Student: Which surface does this nanobody cover on its target, a bacterial transmembrane protein, possibly just one domain of it?
Target: METAESILAFWFGADSDDARTAEQKKQLWWAKDSAADQEISTRFSACTAAAAQGALDEWRADPRGLLALILLTDQFPRNMYRGLPASFSFDAQALRWCKQALEQGDDHRLRPIERVFLYLPLEHSESLADQEQAVELFQQLCNEVPADQQAVFAGFRDFAIRHRDIIARFGRFPHRNAILGRTSTADEQAFLQTAGSSF
Starting nanobody: QVQLVESGGGLVQAGGSLRLSCAASGSISSDSDRGWYRQAPGKQRDFLAVIRDSGLIFYADSVKGRFTISRDNAKNTAYLQMNSLKVEDTAVYYCAALQNGYDAWDYWGQGTQVTVSS

Backbone model:
């Protein structure tokens, strides 16, 4: 049986240095990696289903359990269902747990690198208000980390800003249109031809 | 340069079958995931099927049991076998490949028309 701690160990590893963690995990986190996608599907698909059905709600009682629930619903579906509408099917639940964590101050009880993933449901939201909150939180995180960590966290902030700018412009993420079966506008089609339009 | 090319579209009577092919250029890895979508006139583009480099397959409920996706890695080609075709299957069919994608398909074909007549 997978646990909140086994999920966190998988995603973050054992290194207590956040910048080293980000370097060690960049392939898992930001690249298409078929072996990782298959491992996530094999190990955690039942946990994602259980989380979505409320069977793991007791994990909300502490910040690390809540983060594991967010990973199960925000990150792992993107690995398991890459290119499919199901990639995004759990986003609303992840967003609710993100907002719960923020309301309770739980983010301040996590490592800075863990907070990045706690906040990602806001960055994935097609609400401008949520996007503005994400940018603010990533900026605050940048201000809080030691100087030798700041370049890494400025990178995360810059991605949050890019996400916000897209929502401010279009009200949604055009790169999801094909996956979700949404018709792109002429302006969105032009945008989709540019480098970095899907990050 | 066109990197995915669909073929095998055309006119077919209801109840019939067609096999679509999607050939990829060498710049698209034979290890990429391959998918099929379609877009009927006046409708949104619909997901149909994906086959992963691992061989894992997913289908949309609307085509499960009638359509079969497959791949031949030696030819860098994906296929969509469409059986028991209905008039409502009339659409432009697009193939896609996901190689390095971050929340998106990396490559799309130009599409091939399938028309199912009654």
């Amino acid at each position: 049986m997978e646990t909140a701690e086994s999920i966190l160990a998988f995603w973050f590893g054992a290194d207590s240095d956040d910048a080293r963690t980000a370097e060690q995990k960049k392939q898992l986190w930001w690249a298409k990696d078929s072996a990782a996608d298959q491992e996530i599907s094999t190990r955690f698909s039942a946990c994602t289903a259980a989380a979505a059905q409320g069977a793991l709600d007791e994990w909300r009682a502490d910040p690390r359990g809540l983060l594991a629930l967010i990973l199960l619903t925000d990150q792992f579906p993107r690995n398991m269902y890459r290119g499919l509408p199901a990639s995004f099917s759990f986003d609303a639940q992840a967003l609710r747990w993100c907002k719960q964590a923020l309301e309770q101050g739980d983010d301040h009880r996590l490592r800075p690198i863990e907070r990045v993933f706690l906040y990602l449901p806001l960055e994935h939201s097609e609400s401008l208000a949520d996007q503005e909150q994400a940018v603010e939180l990533f900026q605050q995180l940048c201000n809080e980390v030691p100087a030798d960590q700041q370049a890494v966290f400025a990178g995360f902030r810059d991605f949050a800003i890019r996400h916000r700018d897209i929502i401010a412009r279009f009200g949604r993420f055009p790169h999801r249109n094909a996956i979700l079966g949404r018709t792109s506008t002429a302006d969105e089609q032009a945008f989709l031809q540019t480098a970095g339009s899907s990050f | 340069q066109v990197q995915l090319v669909e073929s095998g579209g055309g006119l077919v009577q209801a109840g019939g079958s067609l096999r679509l092919s999607c050939a990829a250029s060498g710049s698209i890895s034979s290890d990429s995931d391959r998918g099929w979508y379609r877009q009927a006139p006046g409708k949104q583009r619909d997901f149909l099927a994906v086959i992963r480099d691992s061989g894992l397959i997913f289908y949309a409920d609307s085509v499960k049991g009638r359509f079969t996706i497959s791949r031949d890695n030696a030819k860098n080609t994906a296929y969509l076998q469409m059986n028991s075709l209905k008039v409502e299957d009339t659409a432009v069919y697009y193939c896609a490949a996901l190689q390095n994608g971050y929340d998106a398909w990396d490559y799309w074909g130009q599409g091939t028309q399938v028309t199912v007549s009654s």

Tutor: A patch of helices and loops mixing charged groups, hydrophobic side chains and exposed backbone. All structures and binding effects here are computed, with nothing measured. Numbering is sequential along each chain, without an antibody scheme.

Student: With the starting nanobody as the reference, what do Leu98→Thr and Tyr102→Asp do in CDR3?

Tutor: They are predicted to be very harmful. Leu98 lies against the target's Lys32 and Arg82, and Tyr102 against its Trp30. The variant has no reliable placement, perhaps because both swaps remove hydrophobic surface.

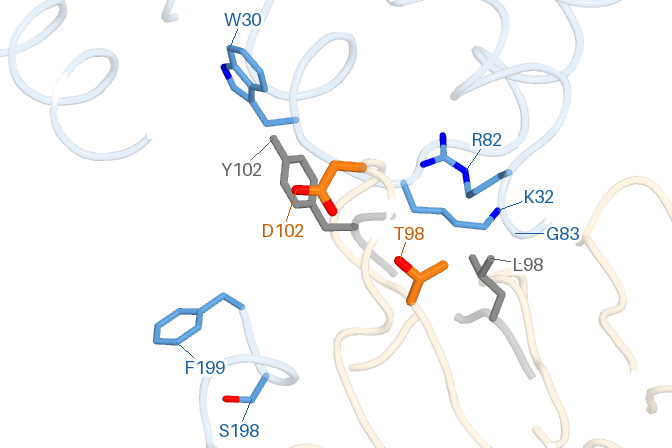
Leu98→Thr and Tyr102→Asp near target Trp30, Lys32 and Arg82, with old side chains gray, new ones orange and target residues blue. Here and below, any dashes link polar atoms that lie close in one sampled model; only those that persist from model to model count as bonds in the text.

Student: How about Phe58→Ile in CDR2 with Tyr102→Trp?

Tutor: That is predicted to be harmless but no gain, so the reference stays. Ile58 keeps the target's Leu84 and loses its Tyr81, while Trp102 leaves target Trp30 for Arg78 and Arg82.

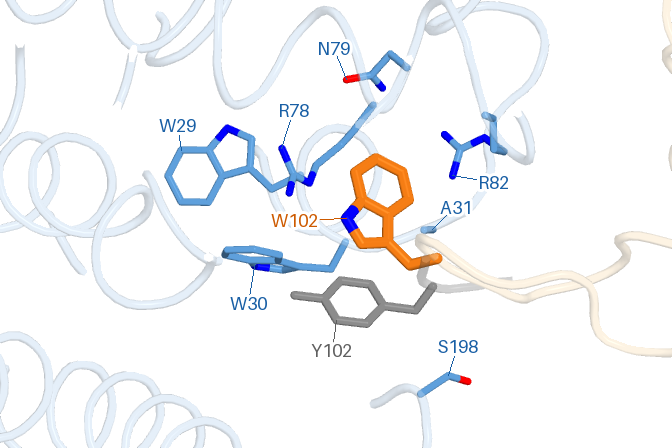
Tyr102→Trp with target Trp30, Arg78 and Arg82.

Student: And Leu98→Tyr with Asp103→Asn?

Tutor: This round comes out behind in the prediction, with no dependable pose. Asp103 forms a salt bridge with the target's Arg78, which neutral asparagine cannot do. Tyrosine may also crowd Leu98's spot.

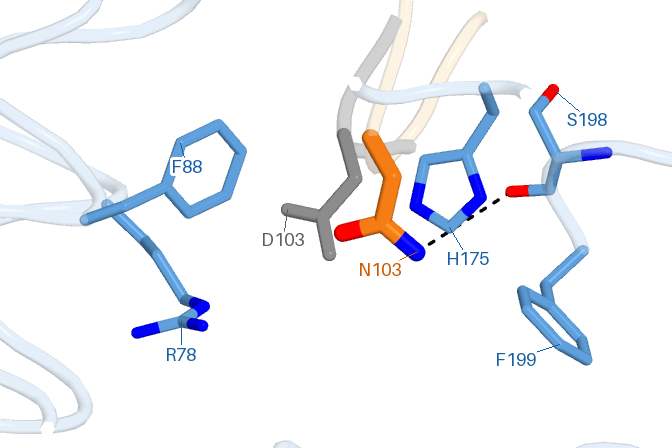
Asp103→Asn with target Arg78 and Phe88.

Student: What about Gly101→Arg and Tyr102→His?

Tutor: They are predicted to stabilize the complex, giving a new reference. Gly101 only grazes the target, whereas Arg101 hydrogen-bonds to its Ser198. His102 keeps target Trp30, adds Ala31 and Phe199, and hydrogen-bonds to the Trp30 and Phe199 backbones. Its own backbone bonds to target Arg82. Either swap could supply the gain.

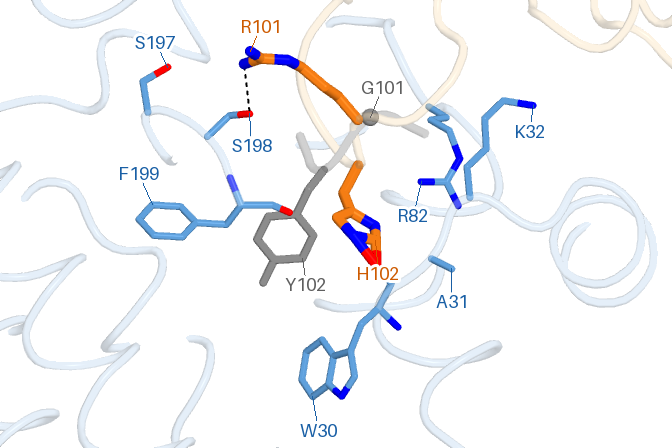
Gly101→Arg and Tyr102→His with target Trp30, Ala31, Ser198 and Phe199.

Student: Suppose we add Ala104→His and Trp105→His.

Tutor: Expect that to hurt badly, by the prediction. Trp105 rests on the target's Gly83 and hydrogen-bonds to its backbone, while Ala104 skims target His175 and Ile179. No credible pose emerges; histidine may be too short at 105 or too bulky at 104.

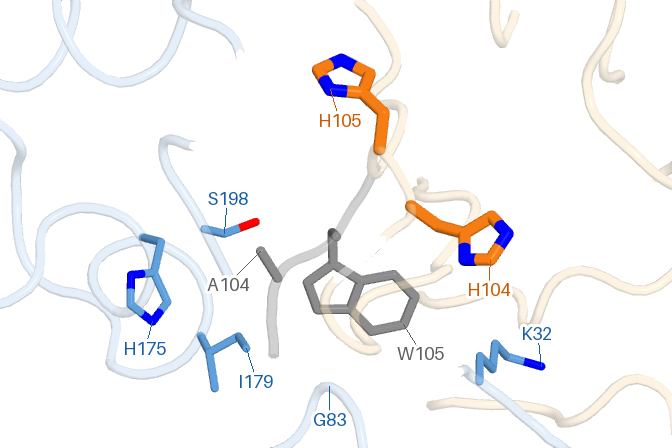
Ala104→His and Trp105→His, laid onto the earlier pose, near target Gly83, His175 and Ile179.

Student: What happens with His102→Leu and Asp103→Glu?

Tutor: The pair is superior by the score and becomes the reference. Leu102 gives up histidine's side-chain hydrogen bonds but nestles against target Trp30, Ala31 and Lys32. In the outgoing reference, Asp103 touches target Phe88 and hydrogen-bonds to His175 but no longer pairs with Arg78. Glu103 does all of these, plausibly through its longer reach.

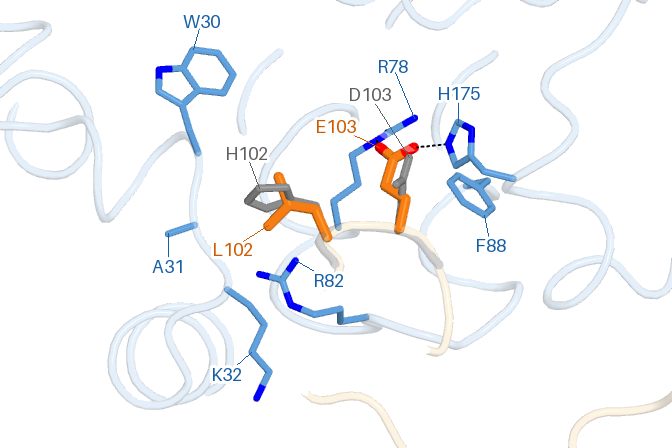
His102→Leu and Asp103→Glu with target Trp30, Ala31, Arg78 and His175.

Student: Over in CDR2, Arg52→Phe and Leu56→Phe?

Tutor: They are predicted to destabilize the complex greatly, leaving its arrangement uncertain. Arg52 hydrogen-bonds to the backbone of target Met80 and Arg82, which a phenyl ring cannot do. Leu56 only brushes target Ser41.

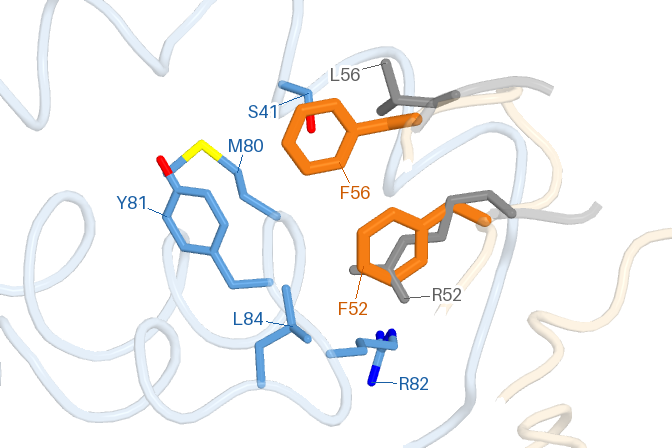
Arg52→Phe and Leu56→Phe with target Ser41, Met80 and Arg82.

Student: And Asp53→Leu with Glu103→Trp?

Tutor: That falls far behind in the prediction, without a trustworthy pose. Leucine cannot replace Asp53's hydrogen bond to target Ser34, nor tryptophan Glu103's salt bridge to target Arg78.

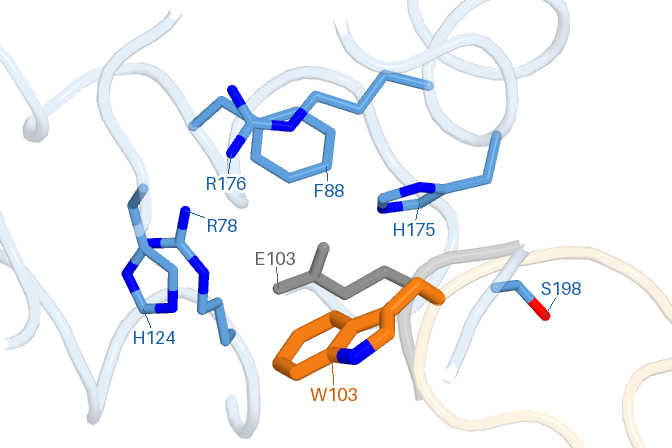
Glu103→Trp with target Arg78, Phe88 and His175.

Student: How do Ile57→Thr and Phe58→Ile fare?

Tutor: They are predicted to be helpful, and both enter the reference. Neither residue at 57 steadily touches the target. Ile58 again keeps target Leu84 and drops Tyr81, while the nanobody's framework Tyr37 gains contact with target Ile179. These contacts don't really explain the improvement.

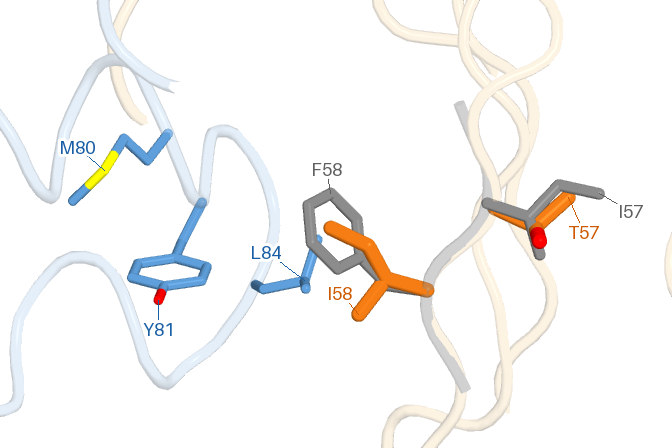
Ile57→Thr and Phe58→Ile with target Tyr81 and Leu84.

Student: What of Leu102→Lys and Glu103→Asp?

Tutor: The result is far inferior by the score. Lys102 hydrogen-bonds to the backbone of target Trp29 but abandons leucine's packing. Asp103 holds target His175 while losing Arg78 and Phe88. Packing and charge pairing seem to matter more than the new bond.

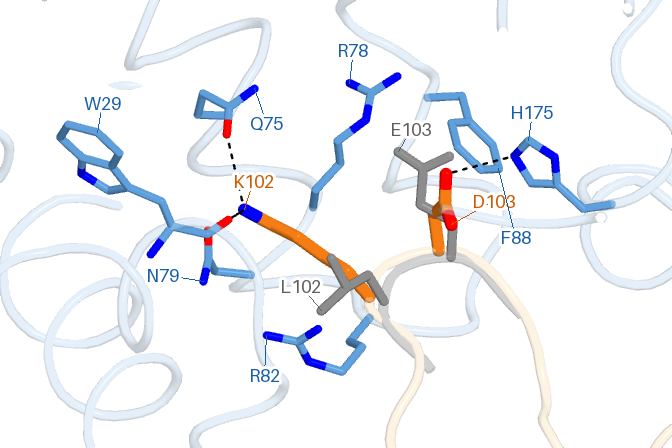
Leu102→Lys and Glu103→Asp with target Trp29, Arg78, Phe88 and His175.

Student: And Arg52→His with Ile58→Leu?

Tutor: They are expected to hurt considerably, and no convincing pose results. Histidine may fall short of the target's Arg82 backbone, though leucine's different branching could also disturb the fit against target Leu84.

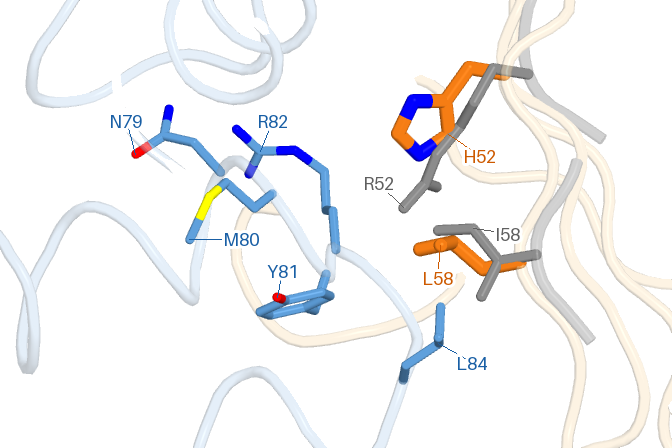
Arg52→His and Ile58→Leu with target Arg82 and Leu84.

Student: How about Leu102→Trp and Ala104→Ser?

Tutor: This round comes out behind in the prediction. Ser104 gains packing with target His175 and a hydrogen bond to Ser198. But Trp102 keeps only target Ala31, losing Trp30, Lys32 and the backbone bond to Arg82. The large ring may fit this spot less well than leucine.

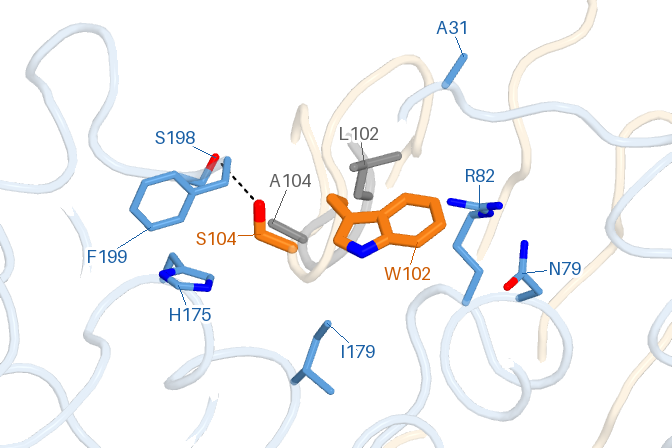
Leu102→Trp and Ala104→Ser with target Ala31, Arg82, His175 and Ser198.

Student: What if Arg52→His comes with Asn100→Gln?

Tutor: That is predicted to be very harmful, and the placement is unresolved. Asn100 in CDR3 hardly reaches target Lys32, so suspicion falls on losing Arg52's hold on the target backbone.

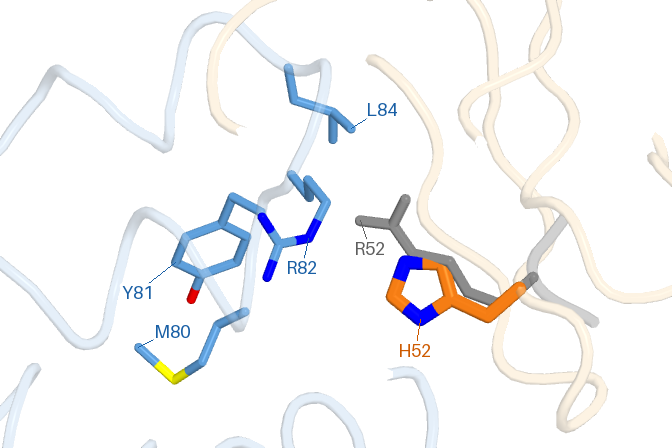
Arg52→His with target Met80 and Arg82.

Student: And reversing charges, Arg52→Glu with Asp53→Lys?

Tutor: The swaps are predicted to destabilize the complex severely, with no settled pose. Glutamate cannot donate a hydrogen bond to target Arg82's backbone, and lysine cannot accept one from target Ser34.

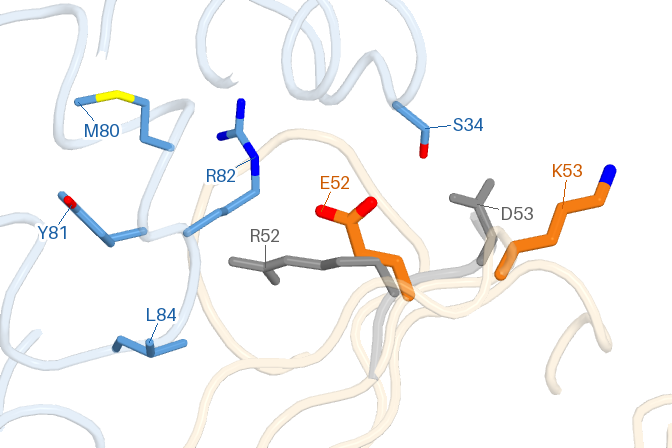
Arg52→Glu and Asp53→Lys, laid onto the earlier pose, near target Ser34 and Arg82.

Student: What about Asp33→Asn in CDR1 with Asn100→His?

Tutor: It is much inferior by the score. Asp33's salt bridge to target Lys32 dwindles to a glancing contact, and His100 stays as peripheral as asparagine. The nanobody's Arg52 also shifts its backbone bond from target Arg82 to Asn79. The lost charge is the likelier cause.

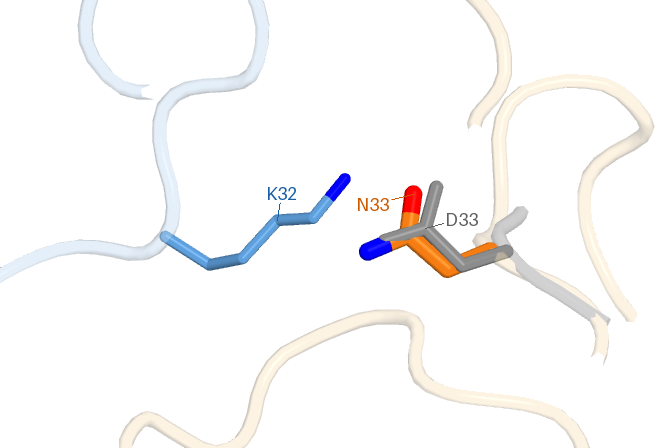
Asp33→Asn with target Lys32.

Student: And Asn100→Trp with Glu103→Met?

Tutor: They are expected to hurt a great deal, and the pose is unreliable. Methionine has glutamate's reach but no charge for target Arg78, and tryptophan adds bulk near target Lys32.

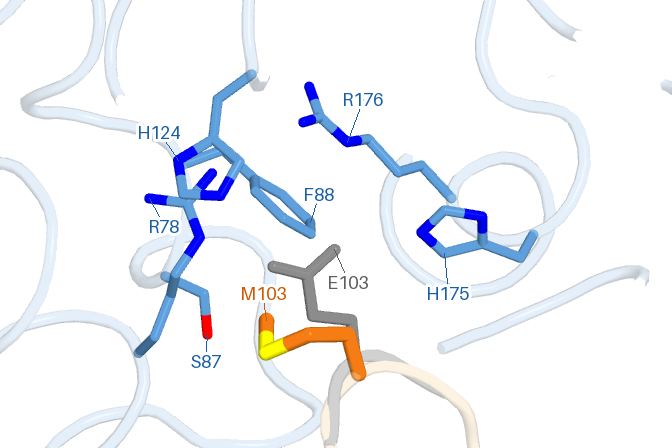
Glu103→Met with target Arg78, Phe88 and His175.

Student: Which design is best overall?

Tutor: The one carrying Ile57→Thr, Phe58→Ile, Gly101→Arg, Leu102 in place of tyrosine, and Asp103→Glu. It comes out far ahead of the start in the prediction, with moderate confidence in its interface.
Final nanobody: QVQLVESGGGLVQAGGSLRLSCAASGSISSDSDRGWYRQAPGKQRDFLAVIRDSGLTIYADSVKGRFTISRDNAKNTAYLQMNSLKVEDTAVYYCAALQNRLEAWDYWGQGTQVTVSS

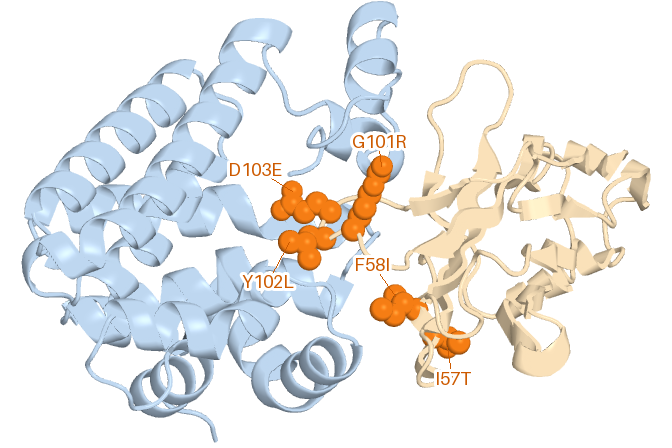
The final complex, target pale blue and nanobody pale orange, with side chains that differ from the start as orange spheres.

Student: So what does this target want?

Tutor: Swaps come in pairs, so individual roles are inferred. The predictions favor acids on the nanobody facing the target's bases: Asp33 for Lys32, and Glu103 for Arg78. They favor Arg52 and Trp105 bonding to the target's Arg82 and Gly83 backbone, and Asp53 bonding to its Ser34. Hydrophobic packing comes from Leu98 against target Lys32 and Arg82, Leu102 against target Trp30 and Ala31, and Phe47, Val50 and Ile58 around target Leu84. They weigh against replacing Arg52, neutralizing those acids, shrinking Trp105 or putting a charge at 102.